The starting design was a nanobody modelled against QueH, an epoxyqueuosine reductase from Desulfobulbaceae. Residues are numbered sequentially along each chain, with no antibody numbering scheme.

Target sequence: MTKLLLHVCCAPCAVYPTDFLLIRNYDITLFFYNPNIHPFREFQKRKESVEIFAENHNLPVLIDVQYRLTEFIRSVVFREKSRCSVCQQMRIKETALFAKNNGFDAFSTSLLYSKYQNHEEIRQQCLDLSKSLGIQFFYHDFREGWKIGIESSIAQGLYRQSYCGCIYSEQDRYDKSLRKKGKDNGEHDRSGYQQ

Starting nanobody: EVQLQESGGGLVQAGGSLRLSCAASGSTLSKYWNGWYRQAPGKQREVVAVITTDGTTIYVDSVKGRFTISRDNAKNTVYLQMNSLKPEDTAVYYCNVSDEDYGFYEEWGKGTLVTVSS

The predicted pose of the binder on its target:
């Protein structure tokens, strides 16, 4: 059985990738490493939801319990418009390193499930890490299971987040004054993690 | 901006039925996902049922077969038919509208209390 480390950002996003891999007899361990989740109470909710998800599926899970506000902010200062690329790289790099150093055969990420993130950029970042670190990257376009994953996450009663996770995406979600500033070509992009 | 008003809550005996309504103004409900959530005393608000923009219905497992969500586009109203009620269903029920996952838009009603006595 291939021993695979699966990065997860949240419980709903993990549902379809987990089901996909288990049906194909992968030996998966969930990896919660998300320095991008703010504020602290939202971090706690997402961490707890992933713990519940792992327990309900009898899956091993590795949890980064640190709330890493300062680390994230320092990584994206003066680069806020391209922050999503930095954010994705932080998470998948740690996943690939952990997999390499802890006896996993491969890594993957639930980020490949998102309709709203730059799928090809995530794929390329993972391929680059696979080559540079010598650890296999398991690629599958989990977006095929978007609707099924949403339906299952609701049926399971999983916590459903209201924004991507970072304090900038929280601002985009709730700060109406930002939406009133002069947009030239329309509204804020829902995939605006790359804005 | 969508404004939401719930009605239909009340006291009911276990095994009974209630129908909740959520009337919307300010925008068309079918542009959004519409949901019913509930919050019991001392617990987190939890999803109960969702109806998507294309009319797909989704239920949390604990209410499947007992509750039915529906939408009447002509009345701009979403409903929750609750049958075979249990004391565990006692909660404040909220309707909402939202964009599909990770959306930038979300509005909530004020809630309606449902009490199920044994």
């Amino acid at each position: 059985m291939t021993k695979l480390l699966l990065h997860v950002c949240c419980a709903p996003c993990a549902v379809y990738p987990t089901d996909f891999l288990l049906i194909r007899n992968y030996d998966i361990t969930l990896f919660f490493y998300n320095p991008n989740i703010h504020p602290f109470r939202e971090f706690q909710k997402r961490k707890e939801s992933v713990e519940i998800f792992a327990e309900n599926h009898n899956l091993p899970v590795l949890i980064d319990v640190q709330y890493r506000l300062t680390e994230f902010i320092r990584s994206v200062v003066f680069r806020e418009k391209s922050r999503c690329s930095v954010c994705q790289q932080m998470r998948i790099k740690e996943t690939a390193l952990f997999a390499k150093n802890n006896g996993f055969d491969a890594f993957s990420t639930s980020l490949l499930y998102s309709k709203y993130q730059n799928h090809e950029e995530i794929r390329q970042q993972c391929l680059d890490l696979s080559k540079s670190l010598g650890i296999q990257f398991f690629y599958h376009d989990f977006r095929e299971g978007w609707k099924i994953g949403i339906e299952s996450s609701i049926a399971q009663g999983l916590y459903r987040q209201s924004y991507c996770g970072c304090i900038y995406s929280e601002q985009d979600r709730y700060d109406k004054s930002l939406r009133k500033k002069g947009k030239d070509n329309g509204e804020h992009d829902r995939s605006g993690y790359q804005q | 901006e969508v404004q939401l008003q719930e009605s239909g809550g009340g006291l009911v005996q276990a095994g009974g039925s209630l129908r909740l309504s959520c009337a919307a103004s300010g925008s068309t409900l079918s542009k959004y996902w519409n949901g019913w959530y509930r919050q019991a005393p001392g617990k987190q608000r939890e999803v109960v049922a969702v109806i998507t923009t294309d009319g797909t219905t989704i239920y949390v497992d604990s209410v499947k077969g007992r509750f039915t969500i529906s939408r009447d586009n002509a009345k701009n109203t979403v409903y929750l038919q609750m049958n075979s009620l249990k004391p565990e269903d006692t909660a404040v029920y909220y309707c909402n509208v939202s964009d599909e996952d990770y959306g930038f838009y979300e509005e909530w009603g004020k809630g309606t209390l449902v009490t199920v006595s044994s």

The binder's Trp33 in CDR1, Val50 and Ile58 in CDR2, and framework Val47 gathered around a helical stretch of the target bearing Ile150 and Ile154. CDR3 stretched from the target's Trp146 past Gln161 and Ser162 to Arg173. All structures and binding effects here were computed rather than measured, and may be mistaken. Each design was built on the best one so far, called the template, and compared with it.

Introducing Glu106→Ser into CDR3 left the predicted affinity about unchanged. The glutamate had hydrogen-bonded to the target's Ser162 and formed a salt bridge with Arg173, whereas the serine made a backbone hydrogen bond to Arg173. That salt bridge seemed dispensable here, and the template stayed as it was.

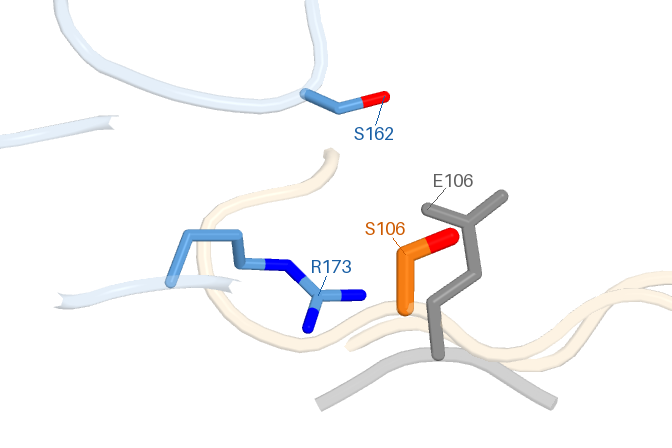
Glu106→Ser beside the target's Ser162 and Arg173, with the old side chain gray, the new one orange and target residues blue. These views use one predicted model apiece and draw its polar contacts as dashes; the text counts only contacts that most of the models share.

A design combining Asp99→Glu and Glu100→Val in CDR3 was predicted to bind less tightly than the template. Asp99 had made no lasting contact, and Glu100 had only grazed the target's Tyr116 and Ile150. The variant could not be placed reliably on the target, and those sparse contacts explained neither the loss nor which substitution caused it.

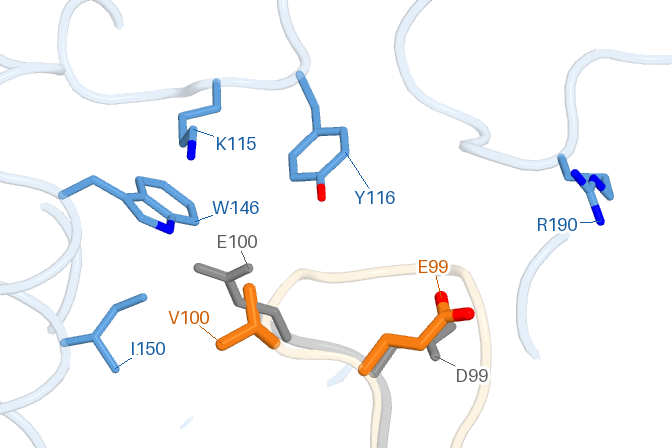
Asp99→Glu and Glu100→Val, with the target's Lys115, Tyr116, Trp146 and Ile150.

Gly103→Asp, also in CDR3, was affinity-neutral in the prediction. The glycine's backbone hydrogen bond to the target's Arg173 gave way to a faint contact with Tyr116. The position evidently had room for a side chain, but aspartate offered no advantage and was not kept.

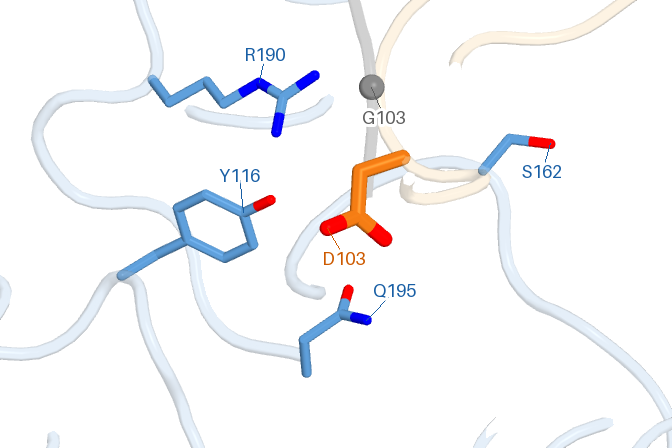
Gly103→Asp near the target's Tyr116 and Ser162.

With Trp33→Arg in CDR1, the modelled complex was far weaker. The tryptophan had rested against the target's Ile150, while the arginine variant had no dependable binding position. A charged group was probably a poor partner for this nonpolar stretch of helix.

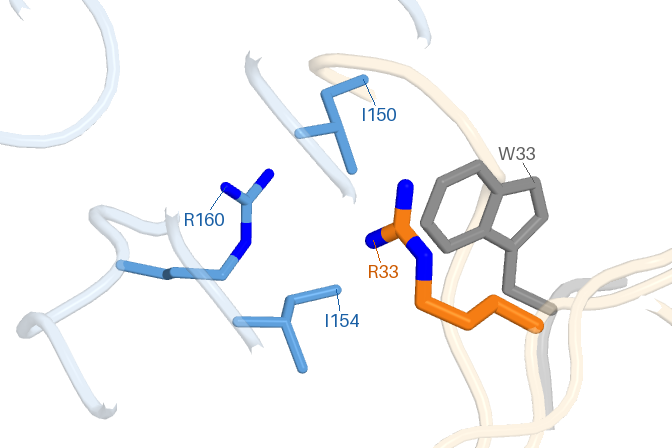
Trp33→Arg, with the target's Ile150, Ile154 and Arg160.

Introducing Asp54→Gly in CDR2 together with Asp101→Thr in CDR3 made little difference to the computed affinity. Position 54 had no persistent contact either way. Thr101 preserved the aspartate's contact with the target's Trp146 and added Tyr116, while the binder's Glu100 reached Trp146 and its Tyr102 reached Ser162 and Cys164. The extra contacts brought no net benefit, and the pair was set aside.

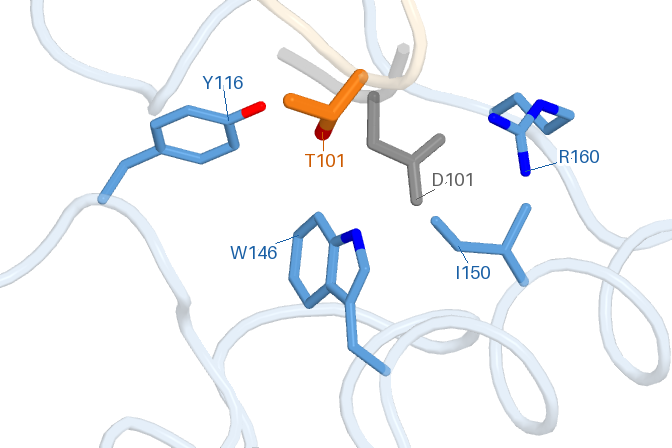
Asp101→Thr beside the target's Tyr116 and Trp146.

The variant carrying Tyr102→Gly and Glu106→Ser in CDR3 was expected to bind about as tightly as the template. The binder settled into a different position, with Gly102 making a backbone hydrogen bond to the target's Arg160 in place of the tyrosine's contact with Gln161. Ser106 held nothing consistently. The binder's Phe104 and Tyr105 moved against Ser162, but backbone hydrogen bonds from Gly103 and Phe104 were lost. Gains and losses apparently cancelled, and neither substitution was retained.

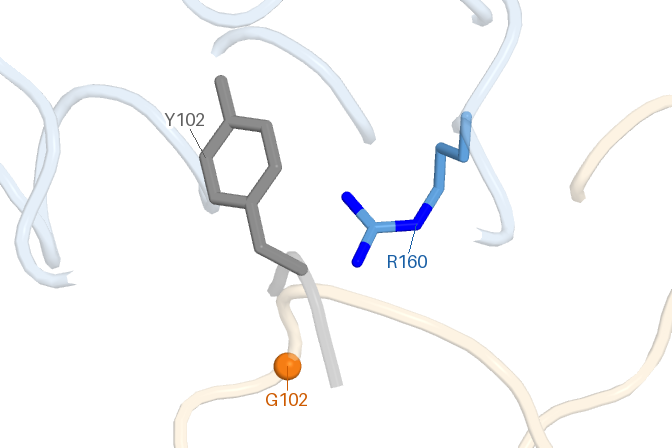
Tyr102→Gly near the target's Arg160, with the old binder superimposed on the new pose.

Ile58→Lys in CDR2 was predicted to reduce affinity sharply. The isoleucine had lain against the target's Glu151 and Ile154, and with lysine no convincing arrangement of the complex emerged. Although a lysine might in principle pair with Glu151, nonpolar contact with the helix seemed to matter more.

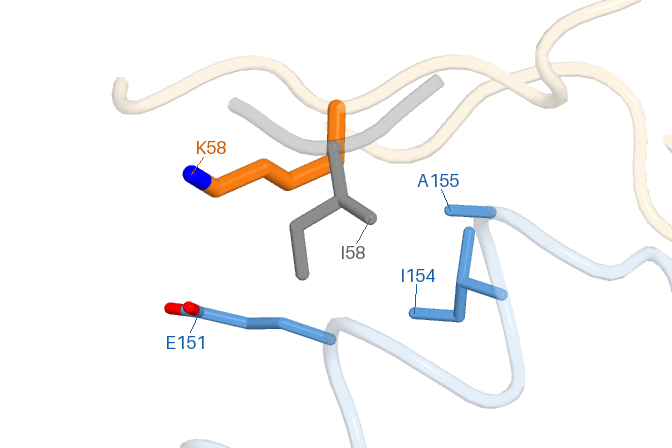
Ile58→Lys facing the target's Glu151, Ile154 and Ala155.

The complex with Tyr105→His in CDR3 was computed to be about as tight as the template's. The tyrosine had only brushed the target's Arg173 and Arg179, and the histidine made no stable contact. The binder moved somewhat, and its Phe104 lost a backbone hydrogen bond to Arg179. Position 105 looked peripheral, and the tyrosine stayed.

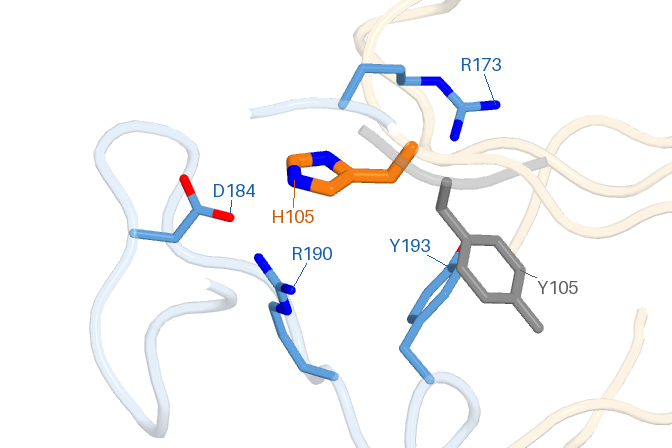
Tyr105→His, with the target's Arg173, Asp184, Arg190 and Tyr193.

Introducing Tyr102→Lys and Phe104→Arg into CDR3 increased the predicted affinity. Lys102 lay against the target's Arg160, where the tyrosine had met Gln161. Phe104 had contacted Asp189 and made backbone hydrogen bonds to Arg173 and Arg179, whereas Arg104 only skimmed Tyr116, Arg173 and Ser191. Meanwhile the binder's Glu100 gained a backbone hydrogen bond to Arg160, and Glu106 lost its salt bridge.

Adding positive charge beside target arginines is not an obvious gain, so the benefit may have come from CDR3 reseating against Arg160. Neither substitution could be credited alone, and both entered the template.

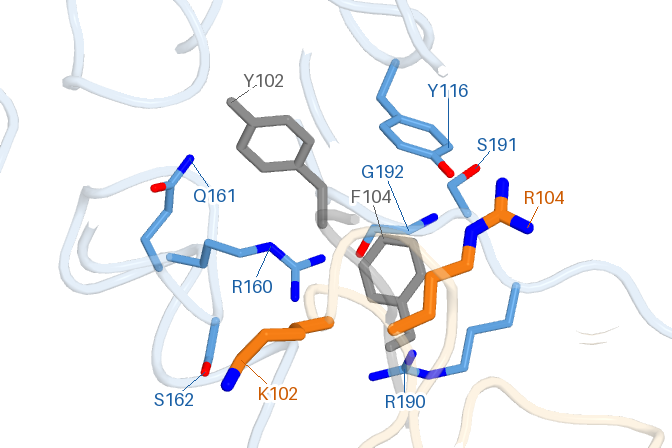
Tyr102→Lys and Phe104→Arg among the target's Tyr116, Arg160, Gln161 and Ser191, with the old binder superimposed on the new pose.

The Trp33→Phe variant was predicted to bind far more tightly than that template. The smaller CDR1 ring kept the contact with the target's Ile150 and also reached Ile154. The binder's Ile58 now met Ala155 and its Glu100 met Trp146, although Val47 left Ile154, and Asp61 and Asp101 lost hydrogen bonds to Ala155 and Tyr116, respectively. Taken with the arginine result, this suggested that the helix suited a compact, wholly nonpolar ring. Phe33 was carried forward.

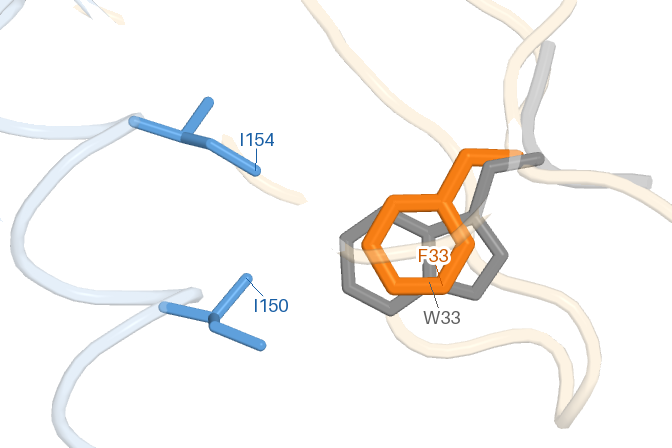
Trp33→Phe against the target's Ile150 and Ile154.

Glu106→Leu in CDR3 was strongly affinity-reducing in the model. By now the glutamate made only glancing contact with the target's Ser162 and Arg173, and the leucine made none that lasted. The larger changes lay elsewhere: the binder's Glu100 lost its salt bridge to Lys115 and its hold on Trp146, and Arg104 came close to the like-charged Arg173. Since serine had been tolerated on an earlier template, a polar residue here may have helped keep the loop in shape, whether or not it was acidic.

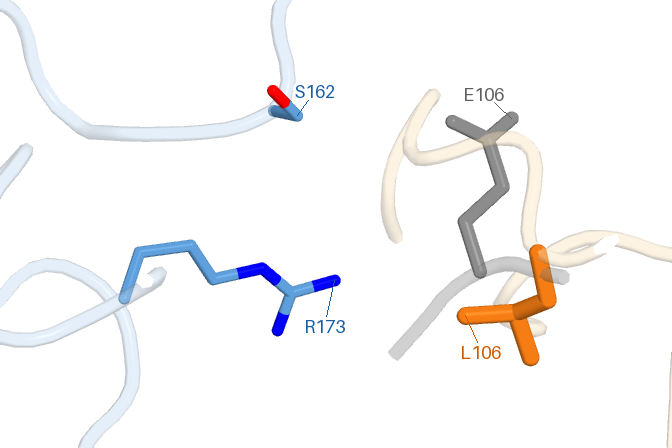
Glu106→Leu near the target's Ser162 and Arg173.

With Gly103→Met in CDR3, the modelled complex became tighter. Methionine retained the backbone hydrogen bond to the target's Arg173 and laid its side chain along Ser162, Tyr163 and Cys164. A flexible, nonpolar chain probably covered loop surface that glycine left bare and the short, charged aspartate had not exploited. This design became the template.

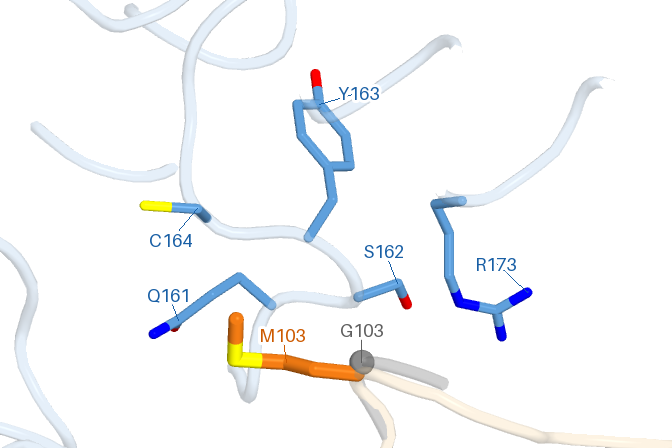
Gly103→Met, with the target's Ser162, Tyr163, Cys164 and Arg173.

Introducing Arg104→Trp into CDR3 decreased the computed affinity. In this template the arginine leaned on the target's Tyr116, but the tryptophan made only marginal contact with Tyr116 and Arg173. A new backbone hydrogen bond from the binder's Lys102 to Arg173 did not make up the difference. The rigid ring may have been less able to settle against the tyrosine, and Arg104 remained.

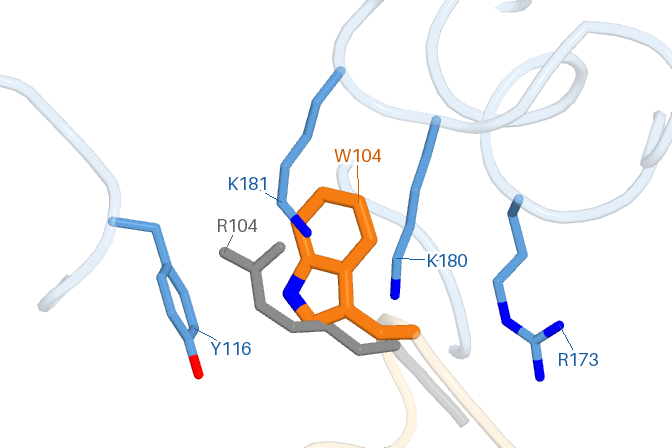
Arg104→Trp, with the target's Tyr116 and Arg173.

The Glu100→Ile variant was expected to bind far less tightly than the template. This CDR3 glutamate had become a hub, forming a salt bridge with the target's Lys115, a hydrogen bond to Trp146 and a backbone hydrogen bond to Arg160, while lying against Trp146 and Ile150. Isoleucine merely grazed Ile150, Ile154 and Arg160, and the neighbouring binder residues 101 to 103 traded or lost contacts. The carboxylate probably anchored the loop in a way a branched hydrocarbon could not, which also fitted the earlier paired design containing Val100.

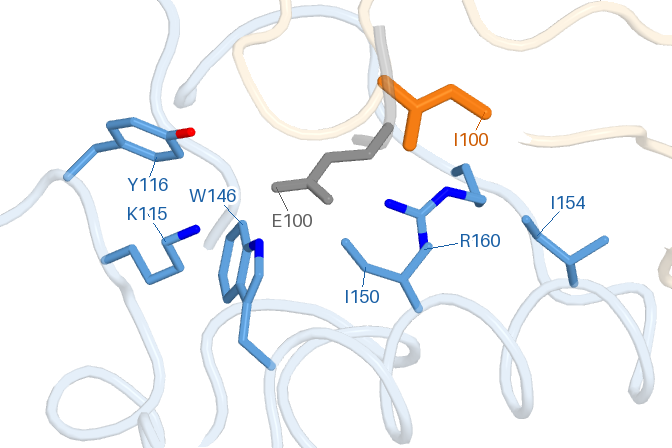
Glu100→Ile amid the target's Lys115, Trp146, Ile150, Ile154 and Arg160.

Met103→Leu in CDR3 was affinity-neutral by prediction. Leucine kept the backbone hydrogen bond to the target's Arg173 and the contacts with Ser162 and Tyr163, exchanging Cys164 for Tyr116 and Gln161. The site seemed to accept either sizeable nonpolar side chain, and methionine stayed.

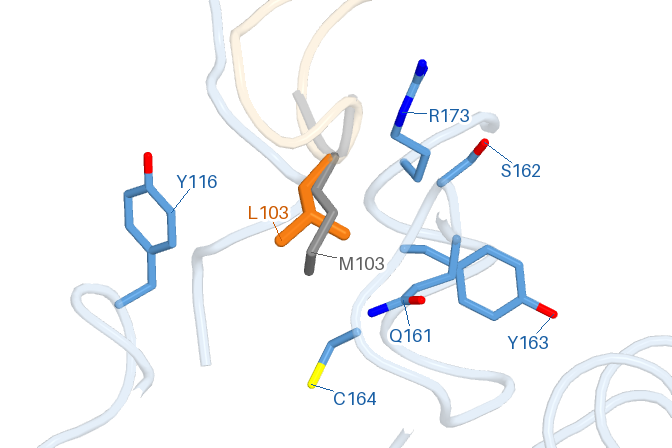
Met103→Leu, with the target's Tyr116, Gln161, Ser162, Tyr163, Cys164 and Arg173.

The best design overall carried Trp33→Phe, Tyr102→Lys, Gly103→Met and Phe104→Arg. Its interface was modelled with confidence, and it was predicted to bind far more tightly than the starting nanobody.

Final nanobody: EVQLQESGGGLVQAGGSLRLSCAASGSTLSKYFNGWYRQAPGKQREVVAVITTDGTTIYVDSVKGRFTISRDNAKNTVYLQMNSLKPEDTAVYYCNVSDEDKMRYEEWGKGTLVTVSS

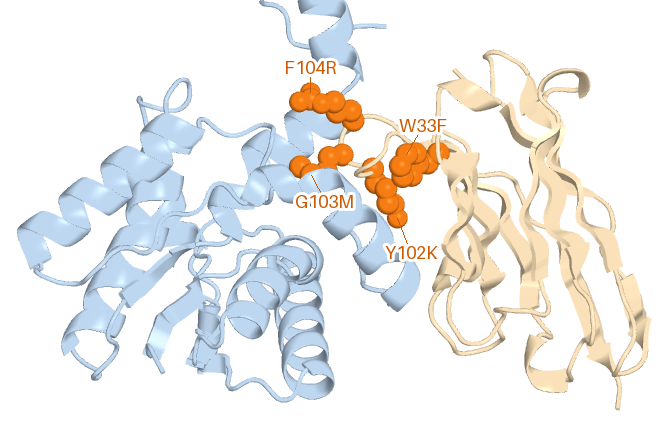
The whole final complex, with the target pale blue, the binder pale orange and side chains that differ from the start as orange spheres.

Against this target, the predictions favored nonpolar cover for the helix around Ile154, supplied by the binder's Phe33, Val50 and Ile58, with phenylalanine preferred to tryptophan at 33. In CDR3 they favored glutamate at 100, paired with the target's Lys115 and Trp146, and methionine or leucine at 103, along the target's Ser162 and Tyr163. Lys102 and Arg104 were favored as a pair, resting against the target's Arg160 and Tyr116, while binder position 105 appeared to matter little. The substitutions they argued against were positive charges at binder positions 33 and 58, a branched nonpolar residue at 100, tryptophan at 104 and leucine at 106.